A surface that mixes arginines with tyrosines, a methionine and scattered polar groups poses a chemical problem: a partner must cover the nonpolar patches while satisfying the charges and hydrogen-bonding groups between them. Here that surface belongs to a transcriptional repressor from Piscirickettsiaceae, possibly a single domain of it, and the partner is a 69-residue minibinder.

Target sequence: MTELDKRLQQARITCQQQGQRLTPIREKVLRLLLMLDKPVSAYELLEHYKADEQSGTQPMTIYRALNFLESQSLIHRLASTRQYVACHHIHNEPHSELTQFLMCDHCGSIEETPLAGSLWSAIQHNAEQTHFHIDQPSLEIHGTCQKCQTAI

Starting binder sequence: SPLTDAERYAIADRLAAVAPGLPEEIGQDVAEAVSNMRRILRRGGLADPLEVRLYSAQMLRYERRYVLQ

Predicted complex (target, then binder):
């Protein structure tokens, strides 16, 4: 069983546990994001989807699938770029850890990691000092990856 | 004239009120669209303008069909 097949099987189970179904369209969108293994816009994803299926797919079909997959924590939307990436780390406790995205502005590479609990606690403590409640903890950190640093 | 975010929220609220009384599959589709519209609106200036327009059009079609009929 390939790593891609394992990820898709886990996604089906996750959806079923929430009383939802990973329909063929939703699964194909998730499969494409897993195969591309880089951030893509909804437009780029639509182009890949059409190349694999047939013409006639509407942009709304892609957005509905993306919104479903995001609601299931199977993909992430990168707000700074309006791009989507498949989640490579399975977390059943999204509120217990803050997800960090290290984004290279030169090549577009992304590293997704959970932040250590001590760092998360410090961020929460800092927010509490101003009476700010954190609802959606996510970090998008822009920089330069090791490859692009050596290319300078 | 284009819808304001307040008008979009108001349409979403009216649709949410009627969705439980609709046939199950239709009610689920309407409820999903409402949830997605609210998620998109929370993005503010970081929202994708095409996505906002597409969901706004869908919400207006649902309102015409299920609220105003």
């Amino acid at each position: 069983m390939t790593e891609l097949d394992k990820r898709l099987q886990q996604a089906r189970i996750t959806c079923q546990q929430q009383g939802q179904r990973l329909t063929p369209i939703r699964e194909k969108v998730l499969r494409l994001l897993l195969m591309l293994d880089k951030p893509v816009s909804a437009y780029e994803l639509l182009e890949h989807y059409k190349a694999d299926e047939q013409s006639g797919t509407q942009p709304m079909t892609i957005y509905r699938a993306l919104n479903f997959l995001e609601s299931q924590s199977l993909i992430h939307r990168l707000a700074s770029t309006r791009q989507y990436v498949a989640c490579h780390h399975i977390h059943n406790e999204p509120h217990s850890e803050l997800t960090q995205f290290l984004m290279c502005d030169h090549c577009g590479s992304i590293e997704e990691t959970p932040l250590a609990g001590s760092l998360w606690s410090a961020i929460q403590h800092n927010a509490e000092q101003t009476h700010f409640h954190i609802d959606q903890p996510s970090l998008e950190i822009h920089g330069t990856c090791q490859k692009c640093q050596t290319a300078i | 004239s284009p819808l304001t975010d307040a008008e979009r929220y108001a349409i979403a609220d009216r649709l949410a009120a009627v969705a439980p009384g609709l046939p199950e599959e239709i009610g689920q589709d309407v409820a999903e669209a409402v949830s997605n519209m609210r998620r998109i609106l929370r993005r503010g200036g970081l929202a994708d303008p095409l996505e906002v327009r597409l969901y706004s059009a869908q919400m207006l079609r649902y309102e015409r069909r299920y609220v105003l009929q």

All structures are predicted, and every binding outcome is computed from their interfaces rather than measured. The binder meets the target through its second helix (including positions 32 to 43), a loop (45 to 48) and its third helix. Substituted residues always belong to the binder, and each mutant is compared with the parent sequence, the best design up to that point.

The first mutant has glutamine in place of Asn36, methionine in place of Ile40 and leucine in place of Glu51, all on the second or third helix. Asn36 rests on target Asn67 and Ile40 grazes it, while Glu51 hydrogen-bonds to it and lies against target Tyr63. Were the binder to take on these substitutions, the predicted result would be a large loss of binding. No reliable pose emerges. Leucine cannot form the hydrogen bond, which may contribute.

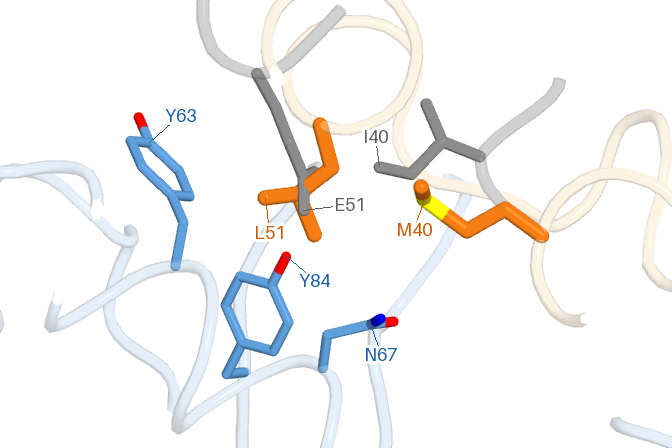
Leucine for Glu51 and methionine for Ile40 near target Tyr63, Asn67 and Tyr84, with old side chains gray, new ones orange and target residues blue. Dashes in these pictures mark polar contacts in a single prediction; some don't hold up in repeat predictions, and the text doesn't count them.

The next has valine in place of Ile40, glutamine in place of Glu51 and leucine in place of Tyr55. All the old residues reach target Asn67, the latter two by hydrogen bonds, and Tyr55 also covers target Met60. Applied to this binder, the set is predicted to be highly detrimental. The complex is too uncertain to read, but losing Glu51's charge and Tyr55's hydroxyl plausibly weakens the hold on that asparagine.

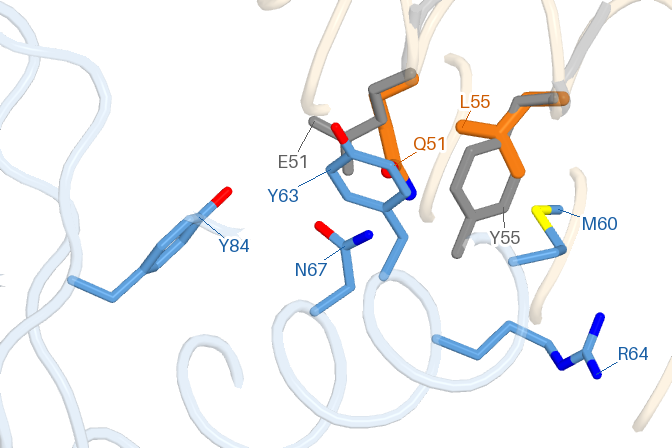
Glutamine for Glu51 and leucine for Tyr55, laid onto the parent's pose near target Met60, Tyr63 and Asn67.

Consider serine in place of Asn36, glutamate in place of Arg43 and asparagine in place of Gln58. Arg43 forms a salt bridge with target Glu70 and lies against the like-charged target Arg77; Gln58 touches target Met60. This combination tends to improve predicted binding and becomes the parent sequence. Ser36 and binder Arg39 now hydrogen-bond to target Asn67, and Asn58 still meets Met60. Glu43 only brushes Arg77, against which Arg39 now settles. Other contacts vanish, including the bridge from binder Glu32 to target Arg26, so the source of the gain is unclear.

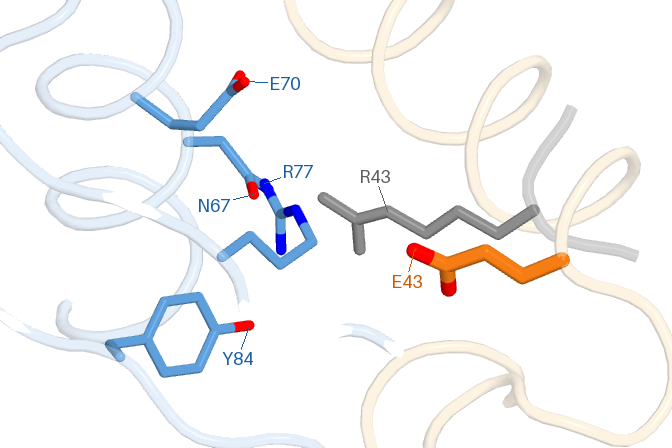
Glutamate for Arg43 near target Glu70 and Arg77.

With lysine in place of Arg39, arginine in place of Glu43 and glutamate in place of Leu50, a mutant alters both neighbors of target Arg77 and a third-helix contact with target Tyr63. There is reason to expect stronger binding, and all three substitutions are carried forward. Lys39 keeps the hydrogen bond to target Asn67 and joins Arg43 in pairing with target Glu70, while Glu50 scarcely reaches Tyr63. Positive groups converging on that carboxylate are a likely, though not isolated, cause.

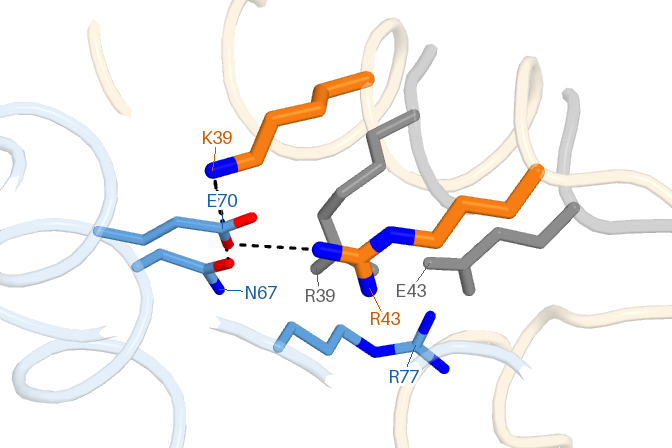
Lysine for Arg39 and arginine for Glu43 near target Asn67, Glu70 and Arg77.

Isoleucine in place of Glu50, alanine in place of Glu51 and glutamine in place of Tyr55 rework the third helix where it meets target Met60, Tyr63 and Asn67. Honestly, this mutant looks like a long step backward in the predictions, with no dependable pose. Alanine cannot hydrogen-bond through its side chain, and glutamine lacks a ring to cover Met60; either could matter.

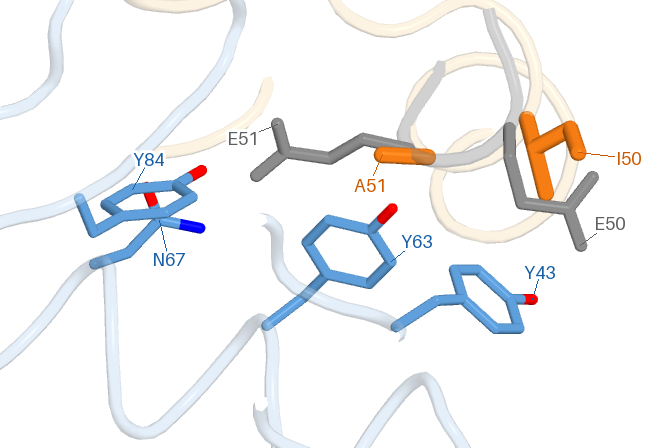
Isoleucine for Glu50 and alanine for Glu51, laid onto the parent's pose near target Tyr43, Tyr63 and Asn67.

Another mutant has arginine in place of Lys39, aspartate in place of Leu46 and methionine in place of Glu50. Lys39 engages target Asn67 and Glu70, the Leu46 backbone hydrogen-bonds to target Arg77 and Arg82, and Glu50 skims target Tyr63. Were the binder to adopt these, modelled binding would fall sharply. The placement is unresolved, so contacts offer no explanation.

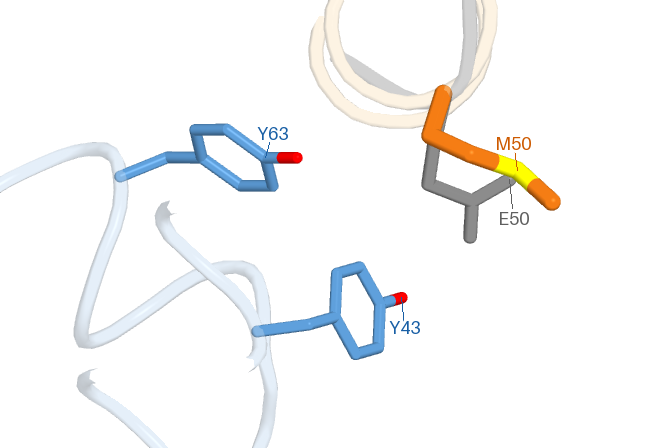
Methionine for Glu50, laid onto the parent's pose near target Tyr43 and Tyr63.

Leucine in place of both Lys39 and Arg43 removes the partners of target Glu70, and isoleucine in place of Leu54 reshapes a side chain nestled against target Pro59, Met60 and Tyr63. Together they are predicted to be severely detrimental. No credible pose results, perhaps because Glu70 would face hydrocarbon instead of countercharge.

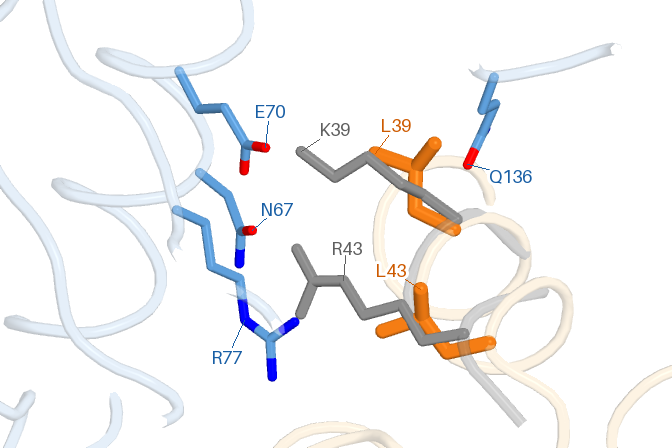
Leucine for Lys39 and Arg43, laid onto the parent's pose near target Asn67, Glu70 and Arg77.

Consider glutamine alone in place of Leu54, on that same patch. It tends to worsen predicted binding. Gln54 retains target Pro59 and Tyr63 but loses Met60, and binder Glu50 moves against Tyr63. A polar amide probably suits this largely nonpolar surface less well than leucine.

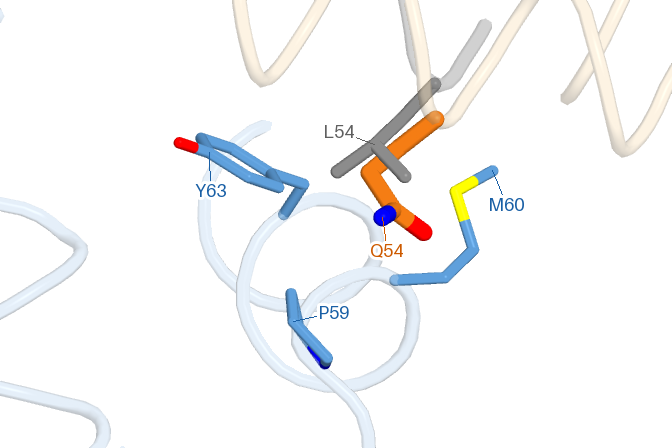
Glutamine for Leu54 near target Pro59, Met60 and Tyr63.

The following mutant has isoleucine in place of both Leu46 and Leu54, with aspartate in place of Glu50, spanning the loop's backbone bonds and the contacts around target Tyr63. There is reason to expect much weaker binding. Ile54 keeps leucine's partners and Asp50 meets target Tyr43, whereas Ile46 touches target Ala79 but loses the backbone bond to target Arg82. Branching next to the backbone may distort the loop.

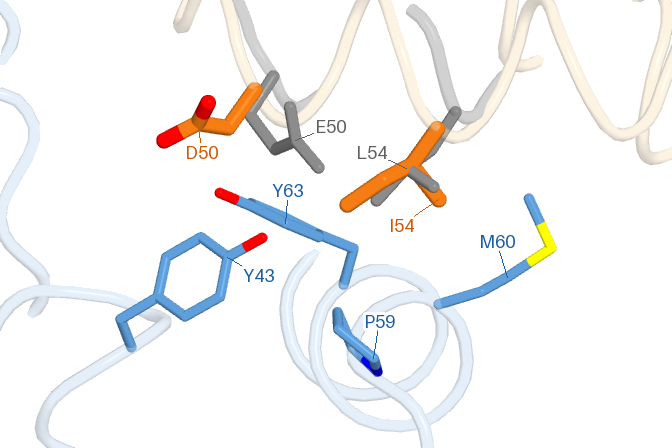
Isoleucine for Leu54 and aspartate for Glu50 near target Tyr43, Pro59, Met60 and Tyr63.

Aspartate in place of Ser36 changes a residue that by now only grazes target Asn67. Honestly, the mutant looks like an improvement in the model, and it becomes the parent sequence. Asp36 rests on Asn67, and binder Lys39 adds a hydrogen bond to that residue's backbone. Binder Asp29 engages target Arg64 and Glu32 regains target Arg26, although Leu54 leaves target Met60. The carboxylate may help seat the second helix along this positively charged surface.

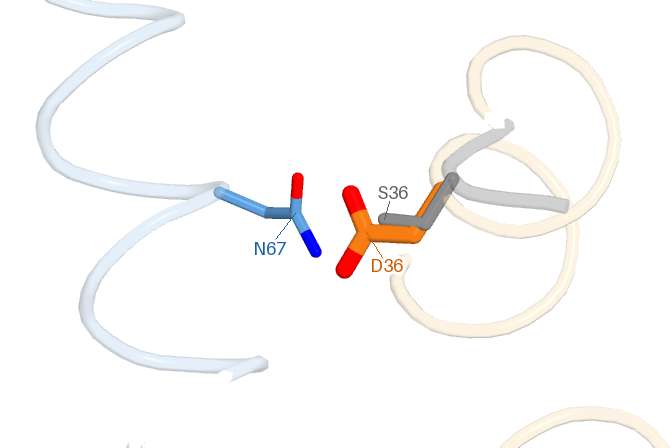
Aspartate for Ser36 beside target Asn67.

Next come arginine in place of Lys39, aspartate in place of Leu46 and leucine in place of Glu50. In this parent, Lys39 holds target Asn67 and Glu70, Leu46 also touches target Ala79, and Glu50 hydrogen-bonds to target Tyr43. Were the binder to take these on, a large predicted loss would follow. Asp46 preserves the loop contacts, but Leu50 trades Tyr43 for target Tyr63, and Arg39 misses Glu70 and the Asn67 backbone. The bridges to target Arg26 and Arg64 also disappear, suggesting a less well seated second helix.

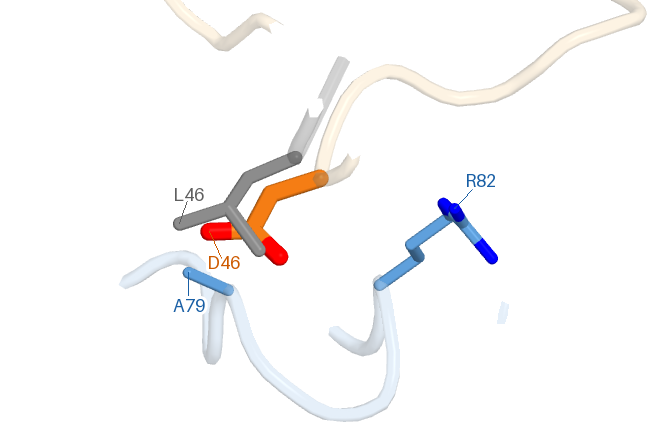
Aspartate for Leu46 near target Ala79 and Arg82.

Histidine in place of Arg43, alanine in place of Asp48 and histidine in place of Asn58 alter, respectively, the bridge to target Glu70, a loop hydrogen bond to target Tyr63 and a contact with target Met60. The set is predicted to be strongly detrimental, leaving the pose undetermined. Mostly uncharged histidine and nonpolar alanine are unlikely to sustain the first two interactions.

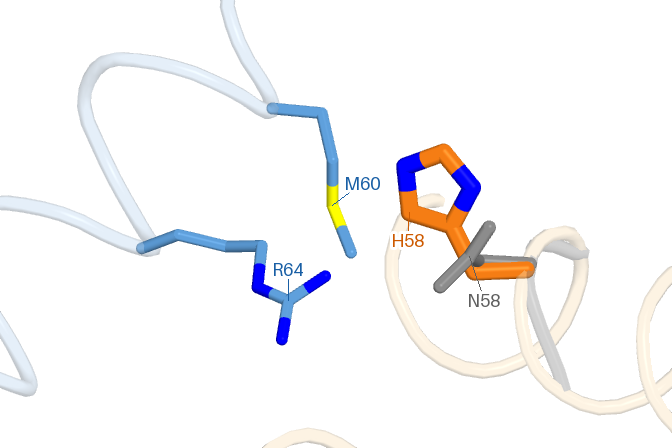
Histidine for Asn58, laid onto the parent's pose near target Met60 and Arg64.

Consider alanine in place of Arg43, arginine in place of Glu50 and lysine in place of Glu51, whose old side chains bond to target Glu70, Tyr43 and Asn67 in turn. This tends to worsen computed binding greatly, and no trustworthy complex forms. Reversing the acidic charges beside an arginine-rich site may compound the loss of the salt bridge.

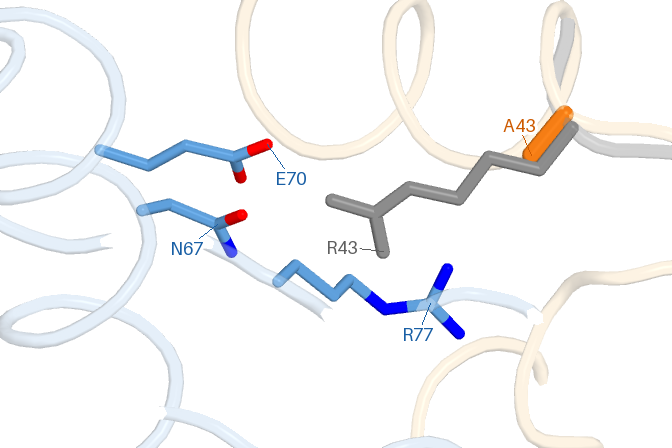
Alanine for Arg43, laid onto the parent's pose near target Glu70 and Arg77.

Aspartate alone in place of Glu50 shortens the side chain bonded to target Tyr43. There is reason to expect binding neither stronger nor weaker, so the parent stands. Asp50 still touches Tyr43 without the hydrogen bond, and the bond from binder Tyr62 to target Arg64 lapses. Neither appears essential.

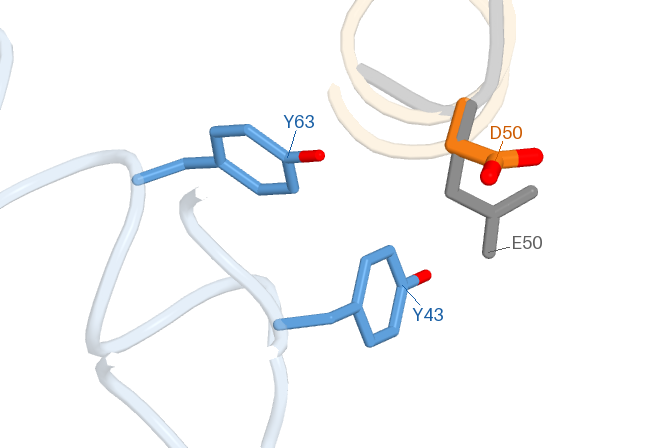
Aspartate for Glu50 near target Tyr43 and Tyr63.

Valine in place of Ala33 enlarges a second-helix residue at the fringe of target Arg64. Honestly, the prediction looks like a wash, and the substitution is not kept. Val33 remains peripheral, probably burying little, while Arg64 gains contact with binder Tyr55 and loses its bond to binder Tyr62.

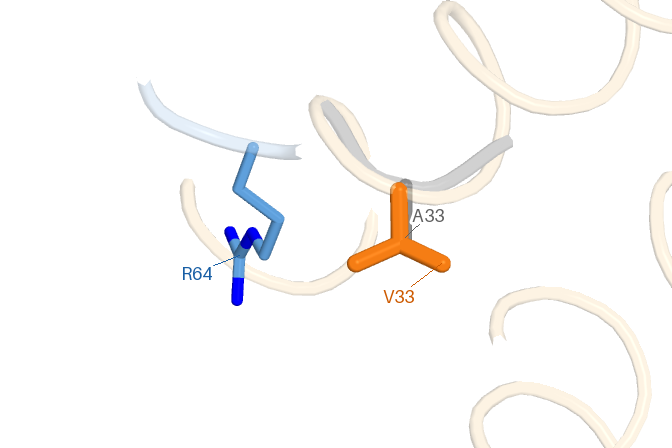
Valine for Ala33 near target Arg64.

Phenylalanine in place of Gly45 adds a ring to a loop residue whose backbone hydrogen-bonds to target Arg82. Were the binder to accept it, predicted binding would be essentially unchanged, and glycine stays. The bond persists and binder Asp48 touches Arg82, but the ring finds no partner, which likely explains the indifference.

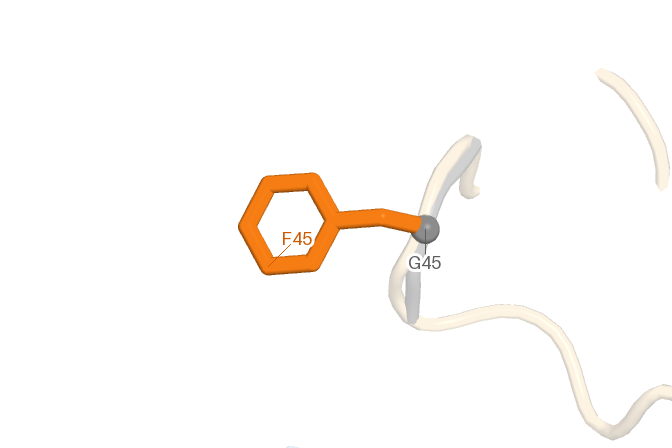
Phenylalanine for Gly45, with no target residue close enough to be drawn.

Lysine in place of Arg43 conserves the charge facing target Glu70 and Arg77. Applied to this binder, it is predicted to be highly detrimental, with no convincing pose. Charge alone evidently does not suffice; arginine's reach and flat guanidinium may let it bridge Glu70 while lying against Arg77. Glutamate was tolerated here earlier, but binder Arg39 then supplied the Arg77 contact.

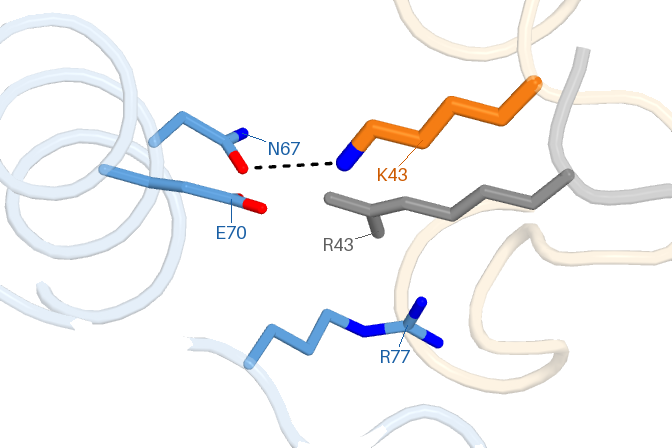
Lysine for Arg43 near target Asn67, Glu70 and Arg77.

Consider isoleucine in place of Ala33, lysine in place of Ile40 and histidine in place of Tyr62. Ala33 and Ile40 skirt target Arg64 and Asn67, and Tyr62 hydrogen-bonds to Arg64. The combination tends to worsen predicted binding drastically and leaves the pose in doubt. Since the Tyr62 bond has lapsed harmlessly before, added bulk or the charge at position 40 is more suspect.

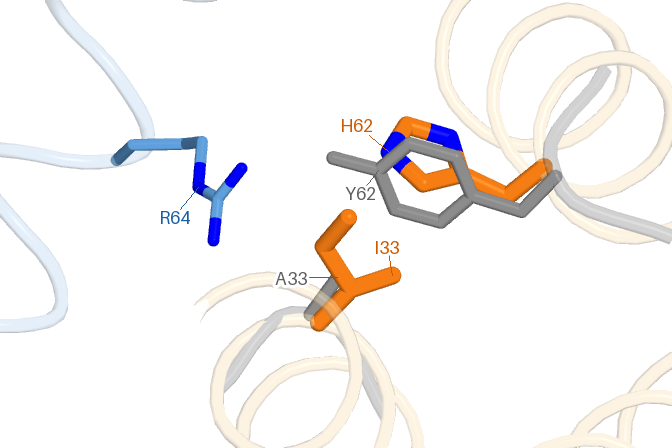
Histidine for Tyr62 and isoleucine for Ala33, laid onto the parent's pose near target Arg64.

Isoleucine in place of Pro49 changes the start of the third helix, which lightly touches target Arg82. There is reason to expect about the same binding, and proline stays. Ile49 makes no consistent target contact, so the position probably contributes little.

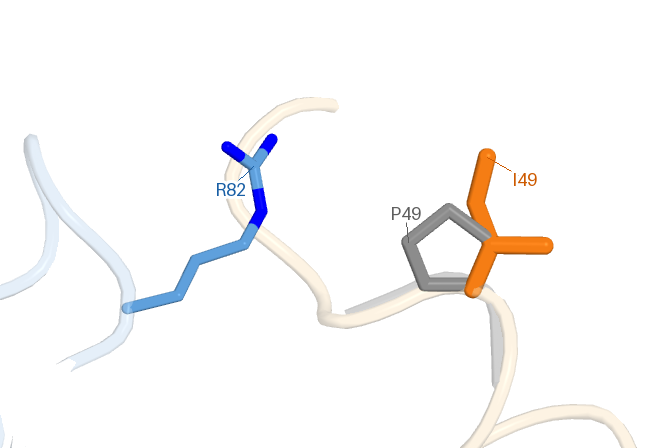
Isoleucine for Pro49 near target Arg82.

The best design overall is the parent sequence established by aspartate at position 36. It differs from the start by Asp36, Lys39, Glu50 and Asn58, has a confidently modelled interface and is predicted to bind far better.

Final binder sequence: SPLTDAERYAIADRLAAVAPGLPEEIGQDVAEAVSDMRKILRRGGLADPEEVRLYSANMLRYERRYVLQ

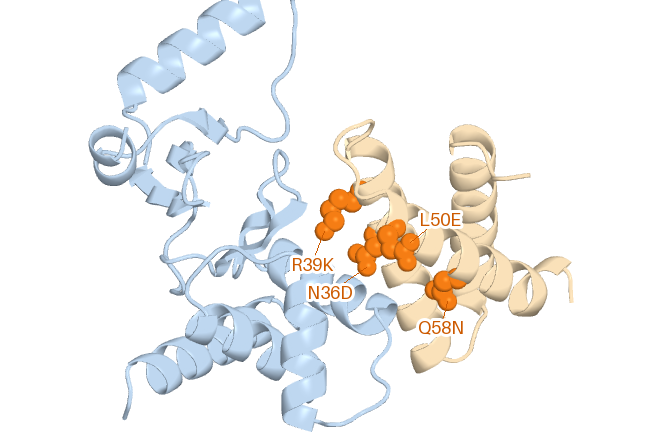
The final complex, with the target pale blue, the binder pale orange and side chains that differ from the start as orange spheres.

Against this target, the predictions favor a second helix with complementary charges: Asp29 and Glu32 facing target Arg64 and Arg26, Asp36 beside target Asn67, and Lys39 and Arg43 converging on target Glu70. The loop should present its backbone to target Arg77 and Arg82, with Asp48 bonding to target Tyr63. On the third helix, they favor nonpolar Leu54 against target Pro59 and Tyr63, and hydrogen-bonding Glu51 and Tyr55 at target Asn67, with Tyr55 and Asn58 covering target Met60. Position 50 accepts either acid, and positions 33, 45 and 49 tolerate the single substitutions tried without predicted gain. The clearest things to avoid are lysine at 43 and glutamine at 54. Replacing Ile40, Leu46, Glu51 or Tyr55 also consistently accompanies large predicted losses, though only in combinations that leave each one's share unknown.